# Side-chain chemistry at a minibinder interface with Trm112

The site addressed here on the multifunctional methyltransferase subunit Trm112 mixes aliphatic and aromatic side chains with charges of both signs, many of them on loops. A helical binder has to cover the nonpolar surface without leaving polar groups stripped of water and unpaired. All structures and changes in binding described here are computed, not measured.

Target sequence: MKLLSLNFLTCAAKACKVSAASFPLHPKDAELVEDDIEVNPQLLLNVLPRLDWAALRTNATELGFPELPAEPPSAEQLQGDEKMLKDLHHLLMETQIMEGKLVCGNCGHEYAIREGIANFLLPSHLV

Starting binder sequence: LEKLLKNLRIFIAEFLAFDAAQEEMRKNADGGDDEALERRFRRARDIYVEFIEEEMKLLEKMLE

The binder has 64 residues, forming two helices joined by a loop. Each mutant is built from and compared with the reference, the best design up to that point.

## Helix 1 and the connecting loop

The first change modeled is E24M, late in helix 1, and it appears to enhance binding. The binder's Glu24 lies against target Leu121, whereas methionine reaches Asn119 and Phe120 as well. A flexible nonpolar chain probably suits this hydrophobic stretch better than a carboxylate does. The mutant becomes the reference.

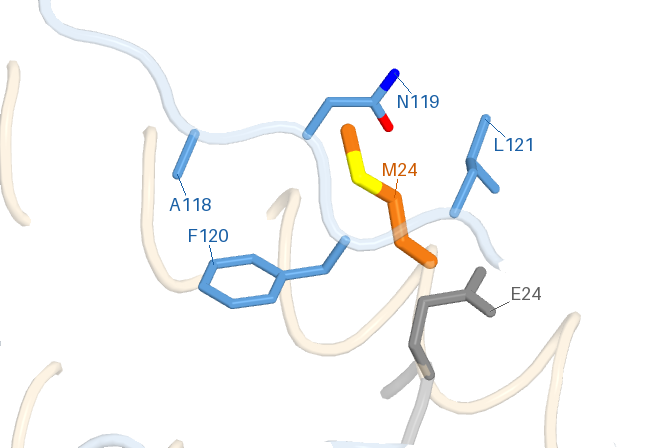
E24M beside target Ala118, Asn119, Phe120 and Leu121, with the old side chain gray, the new one orange and target residues blue. In every panel, a dashed line is a polar contact in that particular model; the text follows the consensus of the predictions, so the two can differ.

If N7H and I10T in helix 1 are combined with D30G in the loop, the binder is predicted to bind less well. His7 rests against target Ile37 but lacks the hydrogen bond from Asn7 to the target's Glu38 backbone. Thr10 gives up isoleucine's contact with Ile37 and only grazes target Lys2 and Gln96, while Gly30 loses a marginal contact with target Lys14. Reduced nonpolar cover at position 10 may contribute, but the effects cannot be separated. The reference is unchanged.

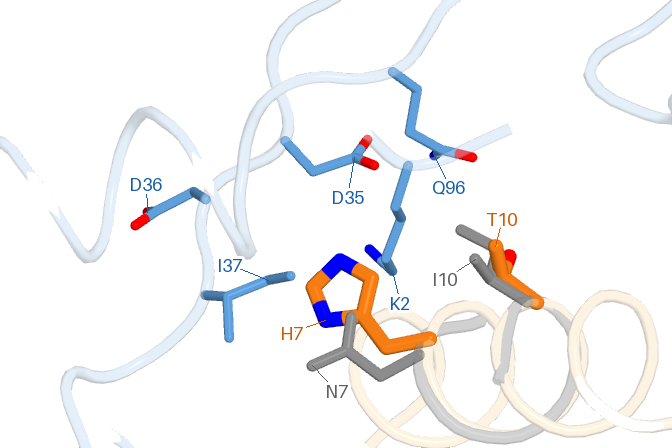
N7H and I10T near target Lys2, Asp35, Asp36, Ile37 and Gln96, with the old binder superposed on the new pose.

The mutant carrying E14D and A21V in helix 1 and N28H in the loop is classed as affinity-enhancing by prediction. Asp14 keeps glutamate's contact with target Lys2 and adds a salt bridge to it and a hydrogen bond to Gln96, despite lying near the like-charged target Asp35. Val21 extends alanine's contact with target Phe120 to Leu9. His28, like asparagine, bonds to the backbone of target Phe120 and Leu122. Better charge pairing and fuller packing are both plausible causes, and all three changes are carried forward.

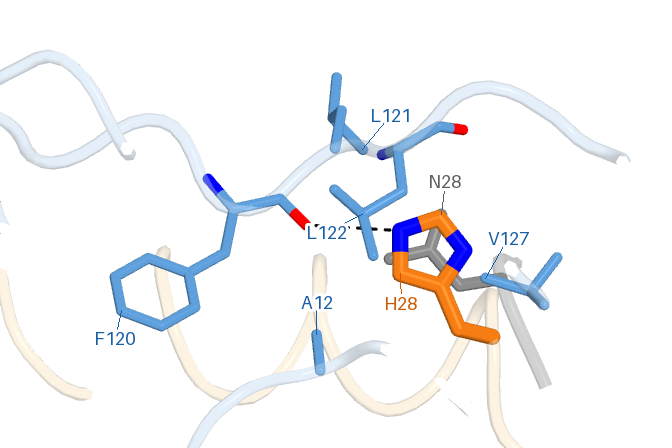
N28H with target Ala12, Phe120, Leu121, Leu122 and Val127.

## Polar groups facing the target's termini and Arg50

Between the reference and a mutant with D14Y, D30S and, in helix 2, D46R, the reference is the better predicted binder by a wide margin. The mutant cannot be placed reliably on the target. Neither Asp30 nor Asp46 of the binder has a steady contact to lose, so suspicion falls on position 14, where tyrosine removes the charge paired with target Lys2.

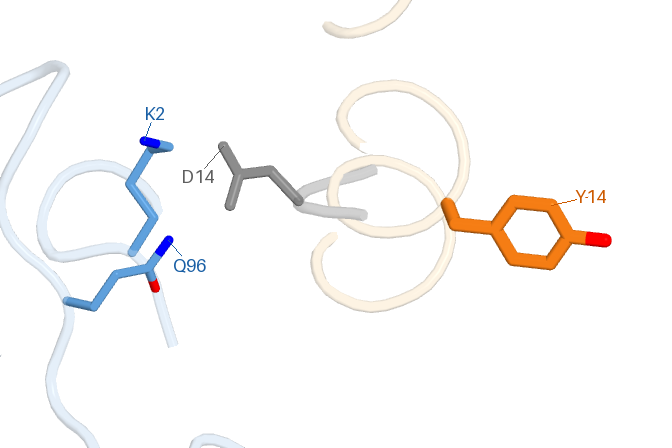
D14Y near target Lys2 and Gln96, with the mutant superposed on the earlier design's pose.

Modeling H28V in the loop together with E50L in helix 2 suggests severely impaired binding. Val28 makes no lasting contact, giving up histidine's backbone hydrogen bonds and its packing against target Leu121, Leu122 and Val127. Leu50 touches target Asn46 and Arg50 but cannot reproduce glutamate's salt bridge to the arginine. The binder also shifts on the target. Either lost polar anchor could be responsible, and neither change is kept.

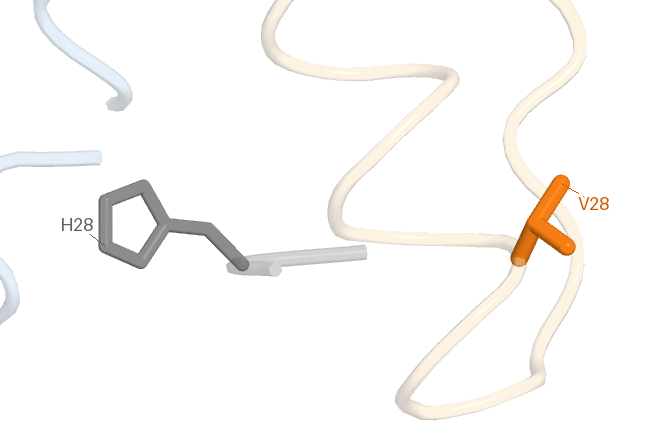
H28V, with the old binder superposed on the new pose and no target residue near enough to draw.

If D14H is made alone, binding is expected to be far worse, and no reliable bound arrangement emerges. Histidine can form hydrogen bonds, but it is larger than aspartate and offers target Lys2 no negative charge. This mutant shows that position 14 is sensitive by itself, and Asp14 stays.

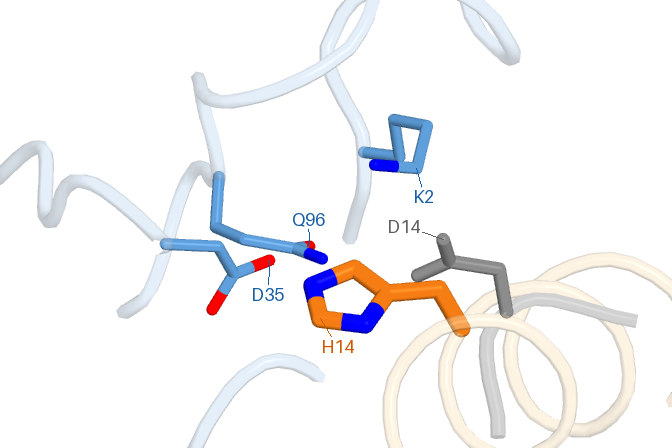
D14H near target Lys2, Asp35 and Gln96, with the mutant superposed on the earlier design's pose.

The D14G mutant falls in the strongly affinity-reducing class of predictions, again without a dependable pose. Glycine cannot crowd the target, so excess bulk does not explain every replacement here. The shared loss is the carboxylate that engages target Lys2 and Gln96, although glycine may also destabilize the helix. The reference stands.

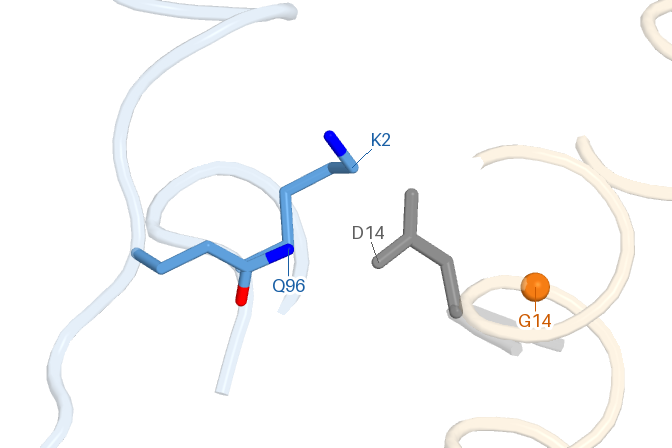
D14G near target Lys2 and Gln96, with the mutant superposed on the earlier design's pose.

## Around target Ile37 and Leu9

Of the reference and a mutant with F11Y and A20Q in helix 1 and F41L in helix 2, the computed advantage goes to the mutant. Tyr11 meets the same target residues as phenylalanine: Ile37, Leu43 and Met93. Positions 20 and 41, previously without steady contacts, now brush target Ile117 and Leu9, respectively. The binder's Asp14 meanwhile loses its bond to target Gln96. These contacts do not explain the gain, but all three changes enter the reference.

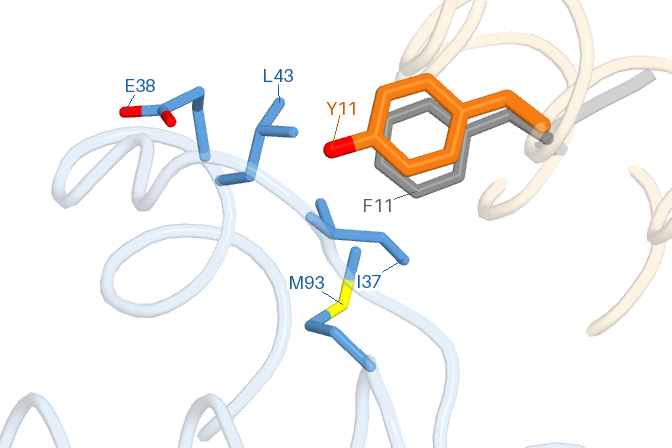
F11Y with target Ile37, Glu38, Leu43 and Met93.

N7H is next modeled with L37A in helix 2, and the pair appears to strengthen binding. His7 stays against target Ile37 and bonds to the backbone of Asp36, where asparagine bonded to that of Glu38. Ala37 settles against target Thr10, which leucine only skimmed. The pose shifts, pairing binder Lys3 with target Asp36 and moving binder Lys6 from Asp36 to Asp35. The smaller alanine may permit this reseating, though neither change is isolated. Both are retained, so N7H has now accompanied a predicted loss in one setting and a gain in another.

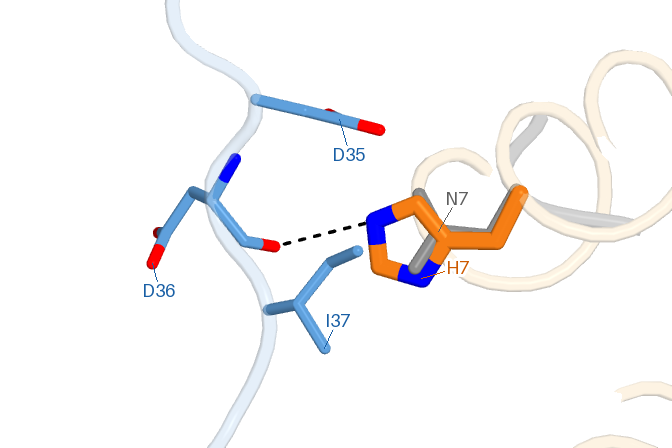
N7H near target Asp35, Asp36 and Ile37, with the old binder superposed on the new pose.

## Nonpolar packing and the acidic loop

If K3R in helix 1 is made along with A44G and F51L in helix 2, the binder is predicted to bind about equally well. Arg3 replaces lysine's salt bridge to target Asp36 with a backbone hydrogen bond. Gly44 retains little of alanine's contact with target Phe8. Leu51 keeps target Leu43 and Met93 but no longer reaches Leu4 or Val47. Binder Tyr48 picks up Leu4, perhaps compensating. The reference is kept.

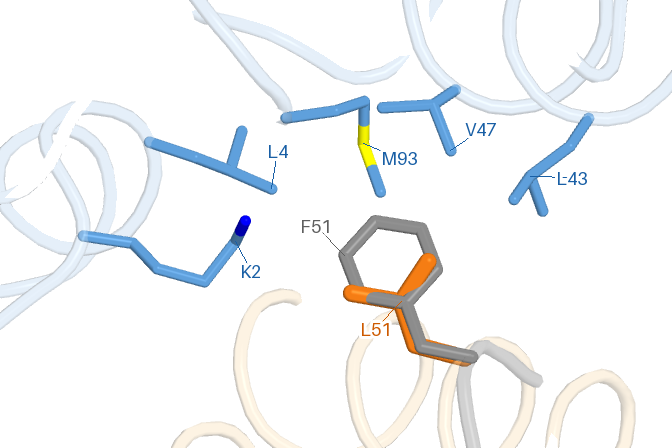
F51L with target Lys2, Leu4, Leu43, Val47 and Met93.

For the mutant with A17I in helix 1 and A44G, the predicted classification is affinity-neutral. Alanine at 17 touches only target Phe120, while isoleucine adds Met1, Leu9 and Ala118. Gly44 again largely withdraws from target Phe8. The effects may cancel, or both may be small. The wider contact brings no net benefit, and the pair is not adopted.

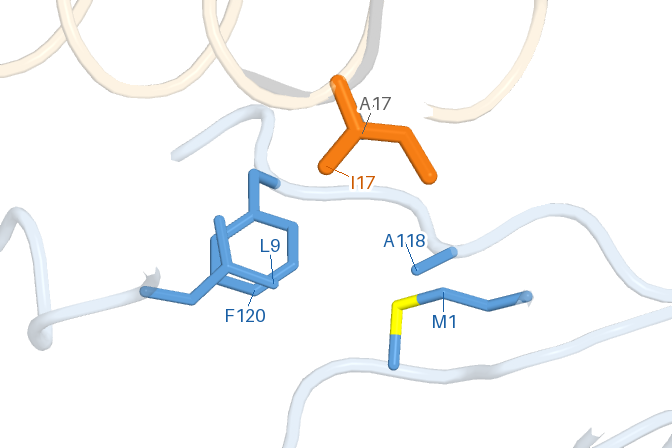
A17I with target Met1, Leu9, Ala118 and Phe120.

Comparing the reference with a mutant bearing K3R, L16G and A44G, the prediction favors neither. Arg3 makes only glancing contact with target Asp36, and Gly44 with Phe8. Position 16, in helix 1, has no steady contact as leucine or glycine. New backbone hydrogen bonds, from binder Ala29 to target Val127 and from Tyr48 to target Ser5, may offset the losses. The reference remains, and the Lys3 salt bridge looks dispensable.

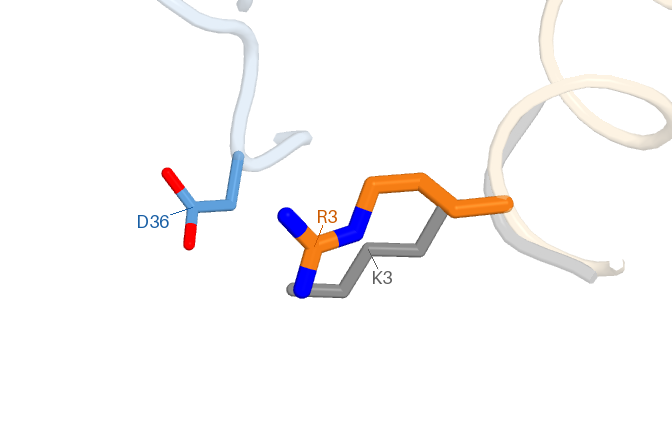
K3R beside target Asp36.

## Hydrogen-bonding side chains of both helices

Y48M, in helix 2, is modeled alone and appears to weaken binding greatly. Tyr48 lies against target Lys2 and hydrogen-bonds to Ser5, whereas methionine only skims Leu4 and Ser5. The site probably needs the rigid ring, its hydroxyl or both, and a flexible nonpolar chain supplies neither. Tyr48 is retained.

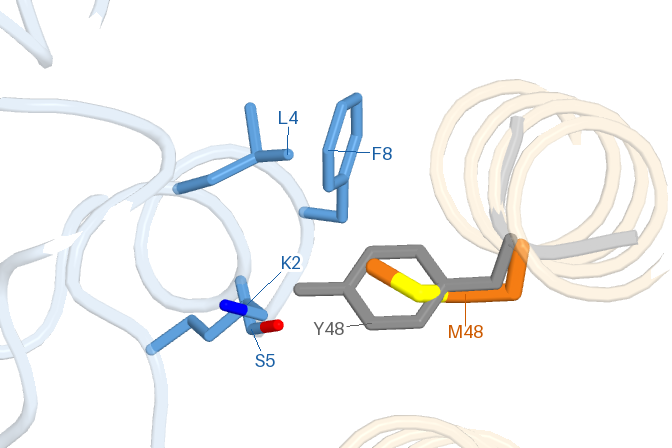
Y48M with target Lys2, Leu4, Ser5 and Phe8.

With H7Y, the binder is expected to bind much more weakly, and its position on the target becomes uncertain. His7 bonds to the target's Asp36 backbone while resting on Ile37. Since asparagine also forms a backbone bond from this position, tyrosine may simply be too long to place its donor against the loop. His7 stays.

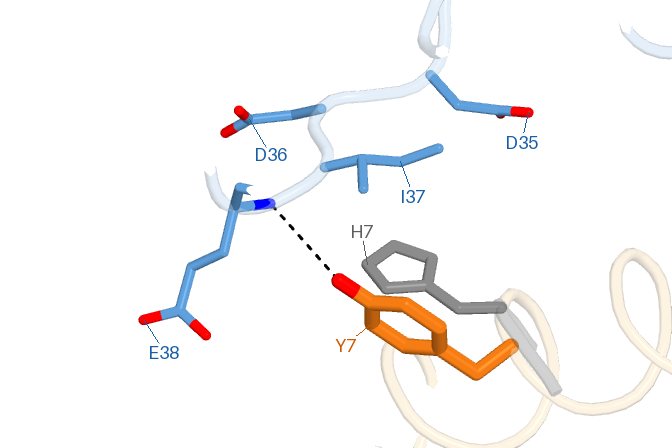
H7Y with target Asp35, Asp36, Ile37 and Glu38.

The combination of D14S, G32V in the loop and A44S is classed as strongly affinity-reducing in the prediction, with no trustworthy pose. In the reference, Asp14 now touches target Met1 and hydrogen-bonds to Ser5 and the Lys2 backbone. The binder's Gly32 backbone bonds to target Lys17, and Ala44 contacts target Phe8. Losing the carboxylate fits the earlier results at position 14, but valine could also distort the loop, and serine adds polarity beside an aromatic ring. None is kept.

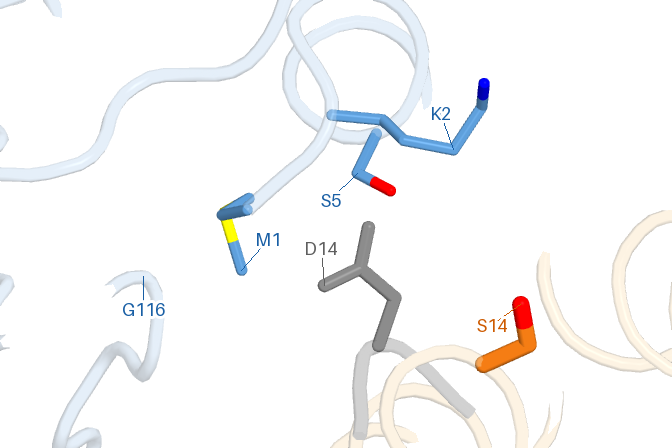
D14S near target Met1, Lys2, Ser5 and Gly116, with the mutant superposed on the earlier design's pose.

Between the reference and a mutant with A37I, R40L and E50D, all in helix 2, the reference is the far better predicted binder. The mutant finds no convincing placement. Isoleucine adds bulk where Ala37 meets target Thr10. Leucine cannot make Arg40's hydrogen bond to Thr10 and may not match its reach across target Phe8 and Phe23. Aspartate shortens the side chain that pairs with target Arg50. Any of these could account for the loss, and the reference is unchanged.

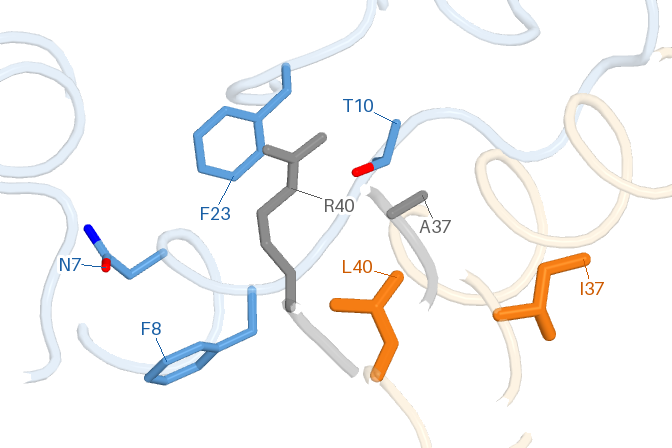
R40L and A37I near target Asn7, Phe8, Thr10 and Phe23, with the mutant superposed on the earlier design's pose.

## The resulting design

The best design carries N7H, F11Y, E14D, A20Q, A21V, E24M, N28H, L37A and F41L. It is predicted to bind far better than the starting binder, and its interface is modeled with confidence.

Final binder sequence: LEKLLKHLRIYIADFLAFDQVQEMMRKHADGGDDEAAERRLRRARDIYVEFIEEEMKLLEKMLE

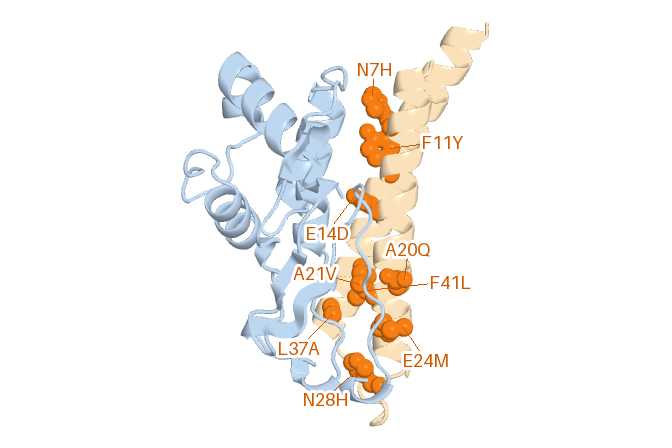
The whole final complex, with the target pale blue, the binder pale orange and side chains that differ from the start as orange spheres.

## What the predictions favor

Single changes give the firmest guidance. The predictions favor a carboxylate at binder position 14, facing the target's N-terminus, and tyrosine at 48, bonding to target Ser5. Position 7 suits a compact hydrogen-bond donor, histidine or asparagine, beside the target's acidic loop. Position 24 prefers methionine to glutamate against target Leu121.

Evidence from combined changes is less direct. It supports binder Val21 against target Leu9 and Phe120, a hydrogen-bonding residue at 28, a small one at 37, Arg40 across target Phe8 and Phe23, and Glu50 opposite target Arg50. Binder Phe18, Ile47 and Phe51 cover the nonpolar surface formed by target Leu4, Phe8, Leu9, Leu43, Val47 and Met93, although leucine at 51 is tolerated in combination.

The changes to avoid are removing the acid at 14, placing tyrosine at 7, and trading hydrogen-bonding or charged anchors for purely nonpolar side chains, most clearly at 48 and possibly at 28, 40 and 50.